# Side-chain swaps in a minibinder for an N-acetyltransferase domain-containing protein

The target is an N-acetyltransferase domain-containing protein.

Target sequence: MMDMLVRLYDLPDIEEDLRRLEREGFLIRRPGAYERHLVADWVGRNFSPKWVSEAKVAFGRQPISCYIATREKKILGFACYDVTARGFLGPMGVAEEVRRSGLGTVLLVSALKGLRELGYAYGVIGGVGPADFYARAVGAMPIEGSSPGIYMDILPEP

Starting binder sequence: GRRRRRRRRQRRNRRLLRRFIRQQQQLRRYLEEQGGPLSQDDYQNLSYAIDRYRRLLRSGRPVTAADVARASRIVRRVARREGVSFA

The predicted pose of the binder on its target:
Amino acid sequence: MMDMLVRLYDLPDIEEDLRRLEREGFLIRRPGAYERHLVADWVGRNFSPKWVSEAKVAFGRQPISCYIATREKKILGFACYDVTARGFLGPMGVAEEVRRSGLGTVLLVSALKGLRELGYAYGVIGGVGPADFYARAVGAMPIEGSSPGIYMDILPEP
Amino acid sequence: GRRRRRRRRQRRNRRLLRRFIRQQQQLRRYLEEQGGPLSQDDYQNLSYAIDRYRRLLRSGRPVTAADVARASRIVRRVARREGVSFA
């Protein structure tokens, strides 16, 4: 498991993809503070408690360092930034039913733009599983020597 | 006696832990080939477990039944979610 580096000044243009998704009924936005429990519940139903903990960190920031994707008032994806550690992208995920819609890429780029707005020139995608996805989507490159990185000696789940 | 039973238990626990580490590695490879963003959470948790239990084996410290149980549970959980069987 490795981390990957992203050049934030070199992110792809997602405007056409975003307009297409909006025509299909998706809304991509930051949640409001009052939506924290809804995002946390959705993340907990779809992912592990570790990701719930990280997602909650986003709500201690202003602007909230998370994007969500919704359709028909249902959460279908999320992407956090600057929560695992400063300059890190993640966690992020989408619901299985929207997996092939391009939503993952749009959420990824939206969150990486959030990192750029904070002043970072480079972002880090931590603990990467699907390296090919990130490489193709945003030109991510492996960080040599980054395993186990900041994930050393994590407390075990029960 | 009591020392012999303790040594047998440790050999058994270490053997079981090595087996579950191998299964965790097989599941992780499966996710690398088949998974996308949806598999990222499971991939990360398998990676944490592999690293933790390899470190435990190399440390020389006793391997407890609880260690074995925890290593087994993550295998079962991920294998069930992914529809994978181990022979």

Nothing here comes from a binding experiment; every structure and outcome is a prediction.

## E82W

Problem: What does E82W, in the binder's third helix, do to the starting design?

Solution: The modelled interface improves, and this mutant becomes the baseline. E82 has no lasting contact with the target, whereas tryptophan grazes target R99. Binder Q40 also gains a hydrogen bond to the backbone of target G126. Aromatic rings pair well with arginine, but so light a touch may not explain the whole gain.

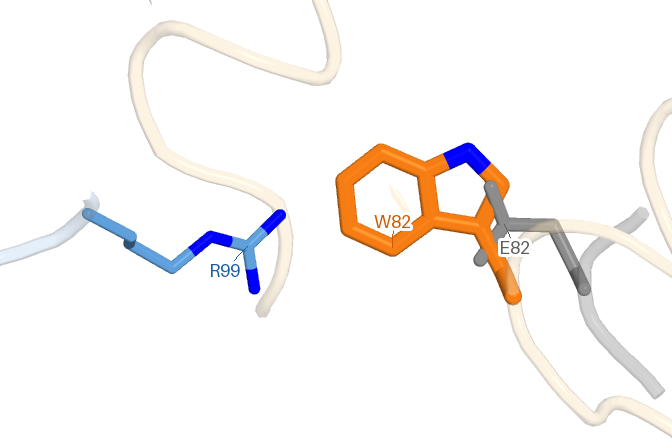
E82W beside target R99, with the old side chain gray, the new one orange and the target blue. Here and below, any dashes link polar atoms that lie close in one sampled model; the text counts only contacts that most of the models share.

## E32Y

Problem: How does the binder fare with E32Y in its first helix?

Solution: Predicted binding is about the same, so E32 stays. Tyrosine rests against target G129, where glutamate has no steady partner, but binder L38 loses touch with target V94. The gain and loss may offset each other.

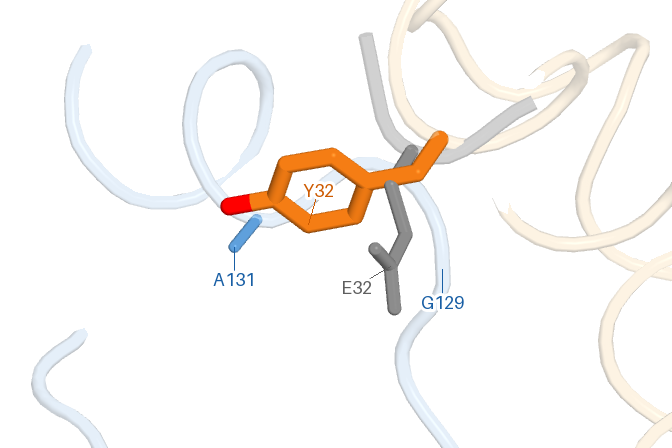
E32Y with target G129 and A131.

## D41E

Problem: What follows from D41E, which lengthens an acidic side chain in the binder's second helix?

Solution: The mutant is far less likely to bind, by the model, and is dropped. D41 nestles against target F47, S48 and W51, hydrogen bonding to both the backbone and side chain of S48. With glutamate, the binder cannot be placed reliably. Since the charge is unchanged, the site probably depends on aspartate's short reach.

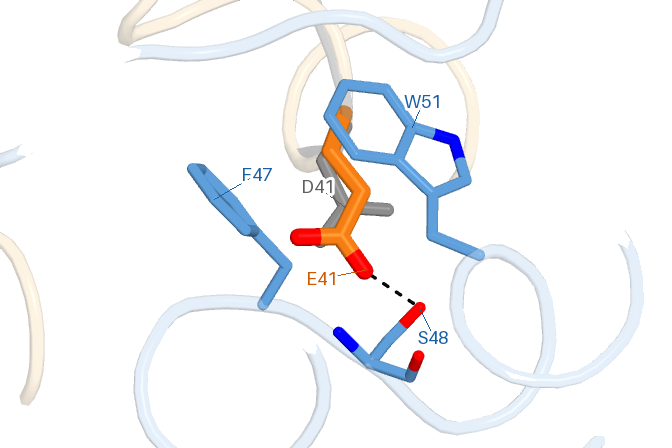
D41E with target F47, S48 and W51.

## D41Y

Problem: How does an aromatic swap at the same binder position, D41Y, compare with the baseline?

Solution: It is predicted to weaken binding, so D41 remains. The mutant's placement is too uncertain to describe new contacts. Tyrosine presumably cannot reproduce the compact hydrogen bonding of aspartate with target S48.

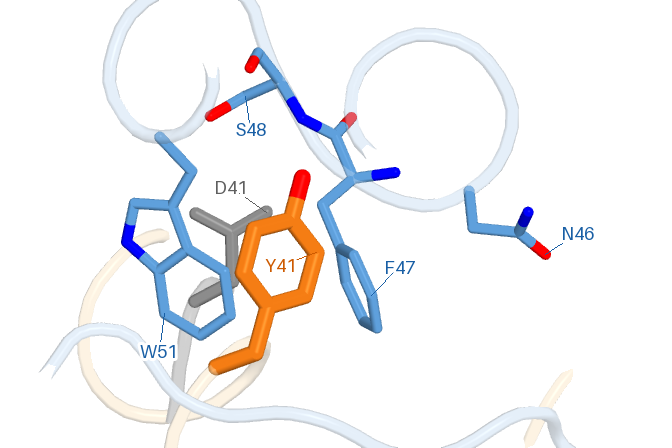
D41Y with target N46, F47, S48 and W51.

## L38N

Problem: What happens when L38N puts a polar side chain near the start of the binder's second helix?

Solution: By the model, binding becomes more likely, and the swap joins the baseline. Leucine leans on target V94 and R99. Asparagine lies against target F47, G93 and V94 and hydrogen bonds to the V94 backbone, which leucine's side chain cannot do.

That bond plausibly drives the gain, though other contacts shift too. Binder P37 meets target M92, and binder Q40 trades its contact with target V128 and its bond to G129 for a bond to Y134. A salt bridge between binder R55 and target D153 disappears.

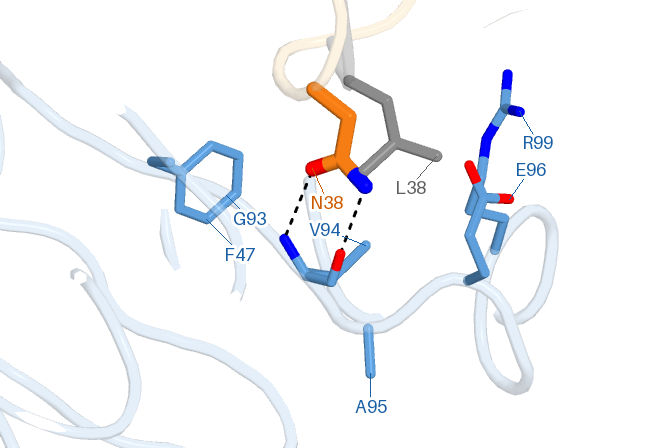
L38N with target F47, G93, V94 and R99.

## S39A

Problem: Does removing a hydroxyl from the binder's second helix, through S39A, matter?

Solution: The modelled interface is about as good as before, and the baseline keeps serine. S39 only brushes target P130, and alanine makes no persistent contact, so the hydroxyl seems to contribute little.

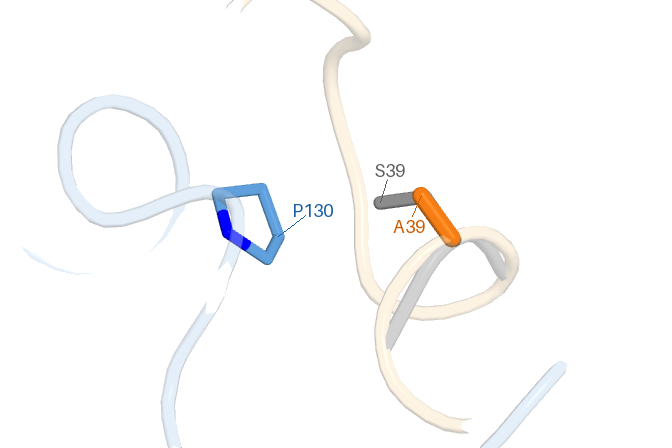
S39A with target P130.

## R52F

Problem: What is the effect of R52F, farther along the binder's second helix?

Solution: Predicted binding holds level, and the swap is not kept. Arginine and phenylalanine both lie against target P156, suggesting that this contact does not need a positive charge.

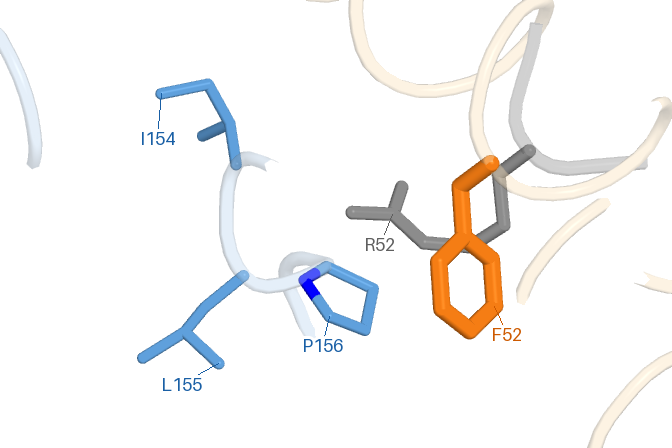
R52F with target I154, L155 and P156.

## N38I

Problem: How does the binder respond to N38I, a swap to a branched hydrophobic side chain?

Solution: The modelled interface deteriorates, so N38 stays. Isoleucine touches target E96 and R99 instead of F47, G93 and V94, and the hydrogen bond to the V94 backbone is gone. The new packing apparently cannot replace what the amide supplies.

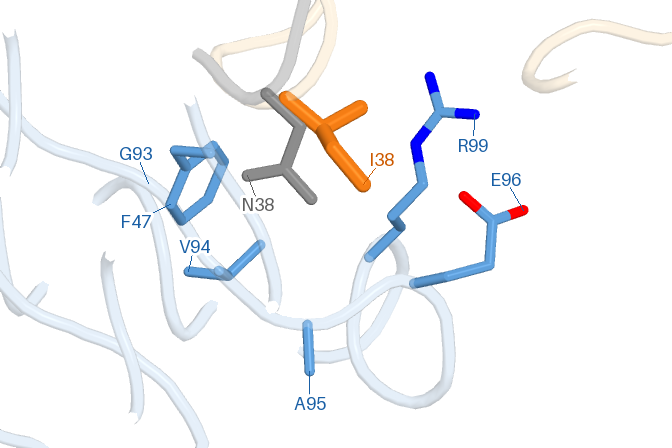
N38I with target F47, G93, V94, E96 and R99.

## I21L

Problem: What comes of I21L in the binder's first helix?

Solution: The mutant is about as likely to bind as the baseline, by the model, and is set aside. Neither side chain keeps contact with the target, so this exchange of similar hydrophobic residues probably has little bearing on the interface.

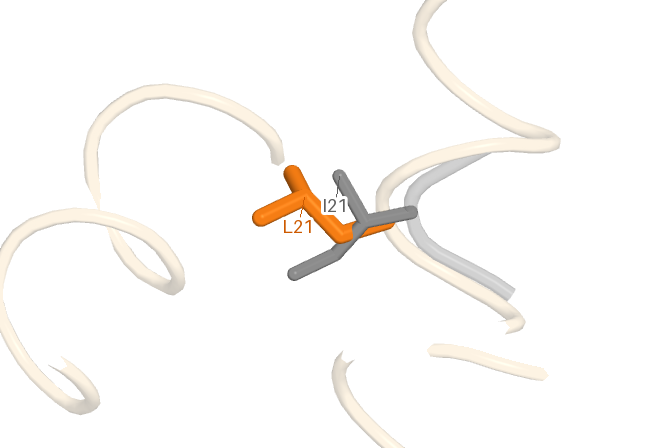
I21L, with no target residue near enough to draw.

## G36D

Problem: What does G36D do in the loop before the binder's second helix?

Solution: The swap is predicted to strengthen binding and is carried forward. Glycine only skims target P130 and F133, while aspartate forms a salt bridge with target R99. This charge pairing is the likeliest source of the gain. Meanwhile, binder Q40 regains its hydrogen bond to the target G129 backbone and leaves Y134, and binder Q44 loses its packing against target G127.

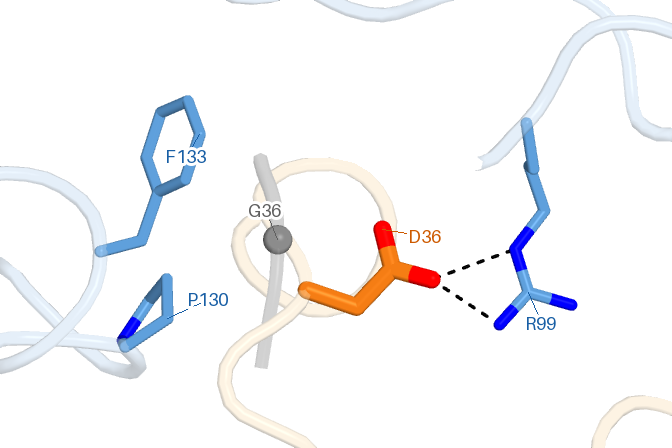
G36D with target R99, P130 and F133.

## Q40D

Problem: How does Q40D, a shorter and charged side chain in the binder's second helix, affect the design?

Solution: Binding becomes less likely, by the model, and Q40 is retained. Glutamine fits against target W51, V128 and P130 and hydrogen bonds to the backbones of G126 and G129. Aspartate keeps W51 and G129 and adds a bond to target Y134, but gives up V128, P130 and G126. It may be too short to span this target loop.

Elsewhere, binder Q44 recovers its packing against target G127, and binder R52 loses a hydrogen bond to the backbone of target E157.

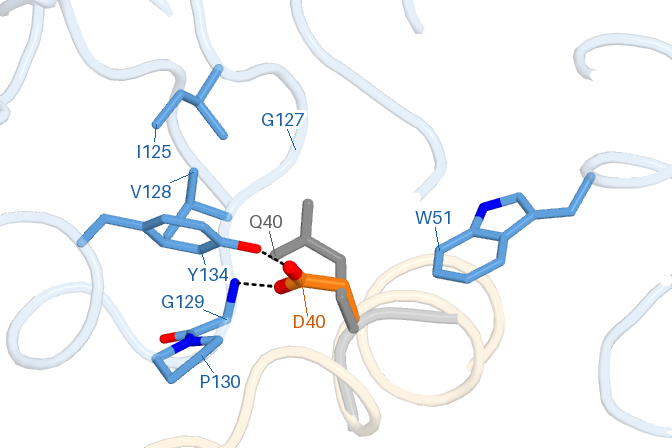
Q40D with target W51, V128, G129, P130 and Y134.

## Y48F

Problem: What changes when Y48F removes a ring hydroxyl in the binder's second helix?

Solution: Predicted binding hardly moves, so the baseline keeps tyrosine. Both rings sit against target M1, K50, Y151 and I154, which suggests that the ring matters more than its hydroxyl. Target K50 gains a salt bridge with binder D41 and a hydrogen bond with binder Q44, without evident benefit.

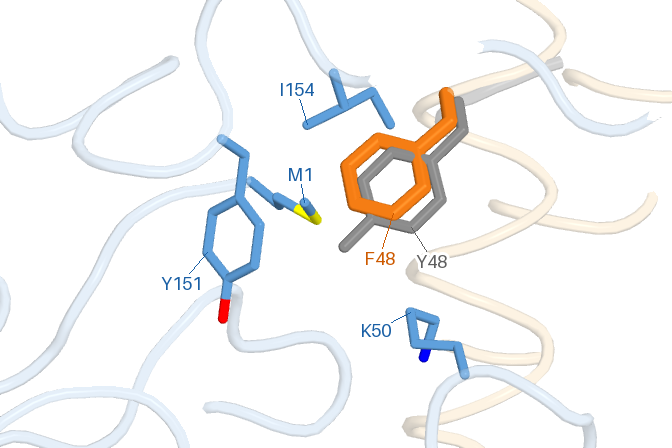
Y48F with target M1, K50, Y151 and I154.

## E32T

Problem: Where does E32T, in the binder's first helix, leave the design?

Solution: The modelled interface neither improves nor deteriorates appreciably, and E32 stays. In this baseline glutamate lightly touches target G129, while threonine grazes G129 and P130. Together with E32Y, this points to a tolerant position at the rim.

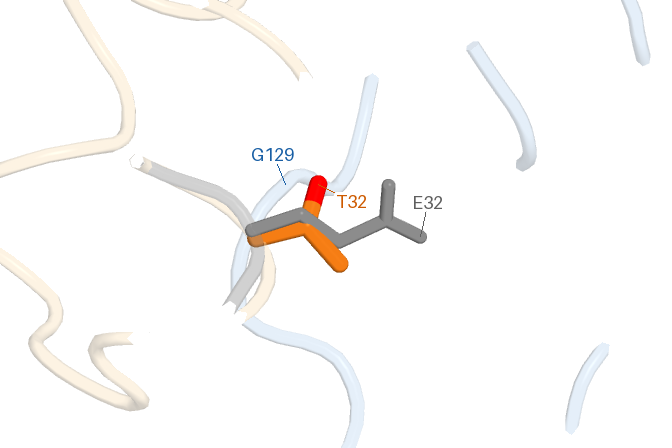
E32T with target G129.

## R52N

Problem: What is the result of R52N, which puts a short, neutral side chain in the binder's second helix?

Solution: The model finds binding about equally likely, and the swap is not adopted. Arginine rests on target P156 and hydrogen bonds to the E157 backbone, whereas asparagine keeps only a faint contact with P156. These contacts with the target's tail appear dispensable.

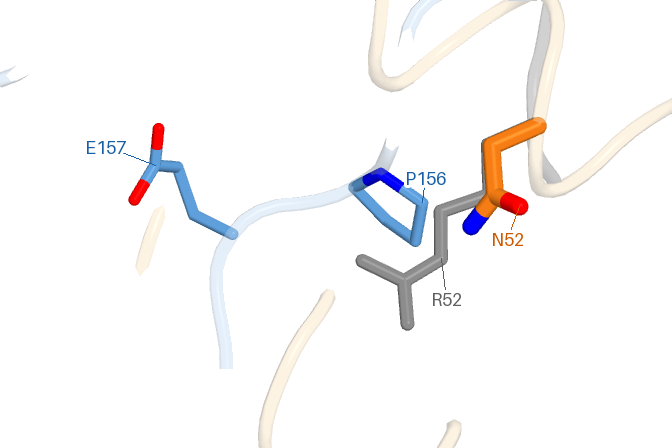
R52N with target P156 and E157.

## N38W

Problem: How does a large aromatic side chain, introduced by N38W, suit the binder's second helix?

Solution: Predicted binding weakens, and asparagine remains. Tryptophan spreads over target M92, G93, V94, R99 and G104 but loses the F47 contact and the hydrogen bond to the V94 backbone. Binder R52 moves its backbone bond from target E157 to I154, and binder R55 again pairs with target D153. Leucine, isoleucine and tryptophan all trail asparagine, so a well-placed polar group seems worth more here than hydrophobic bulk.

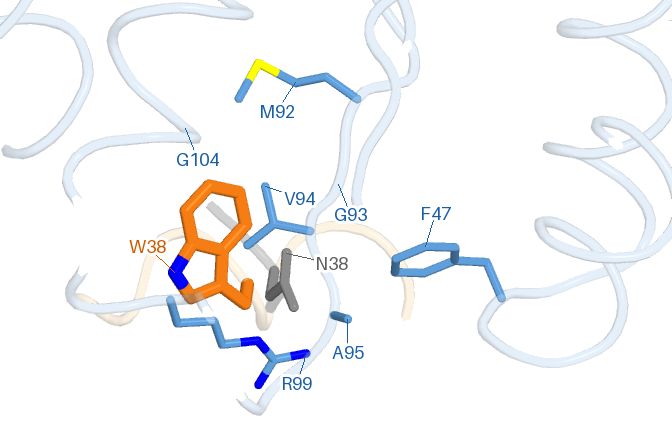
N38W with target F47, M92, G93, V94, R99 and G104.

## E82W/L38N/G36D

The best design carries E82W/L38N/G36D. By the model, it is far more likely to bind than the starting design, and its interface is predicted with confidence.

Final binder sequence: GRRRRRRRRQRRNRRLLRRFIRQQQQLRRYLEEQGDPNSQDDYQNLSYAIDRYRRLLRSGRPVTAADVARASRIVRRVARRWGVSFA

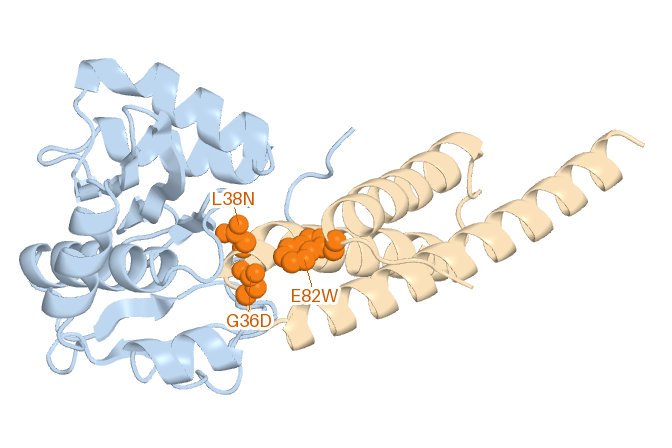
The whole final complex, with the target pale blue, the binder pale orange and the E82W/L38N/G36D side chains as orange spheres.

## What does this target want from a binder?

The predictions favor precisely sized polar side chains early in the binder's second helix. Asparagine at 38 bonds to the backbone of target V94, glutamine at 40 reaches the backbones of target G126 and G129, and aspartate at 41 holds target S48. Around this core, they favor aspartate at binder position 36 and tryptophan at 82, both meeting target R99.

Either tyrosine or phenylalanine serves at binder position 48, against target M1, K50, Y151 and I154. Binder P37, Y43, Q44, N45 and S47 also line the modelled interface, but their preferences are untested. The swaps tried at binder positions 21, 32, 39 and 52 make little predicted difference.

The predictions argue against hydrophobic side chains at binder position 38, shortening Q40 to aspartate and, above all, enlarging D41, even when its charge is preserved.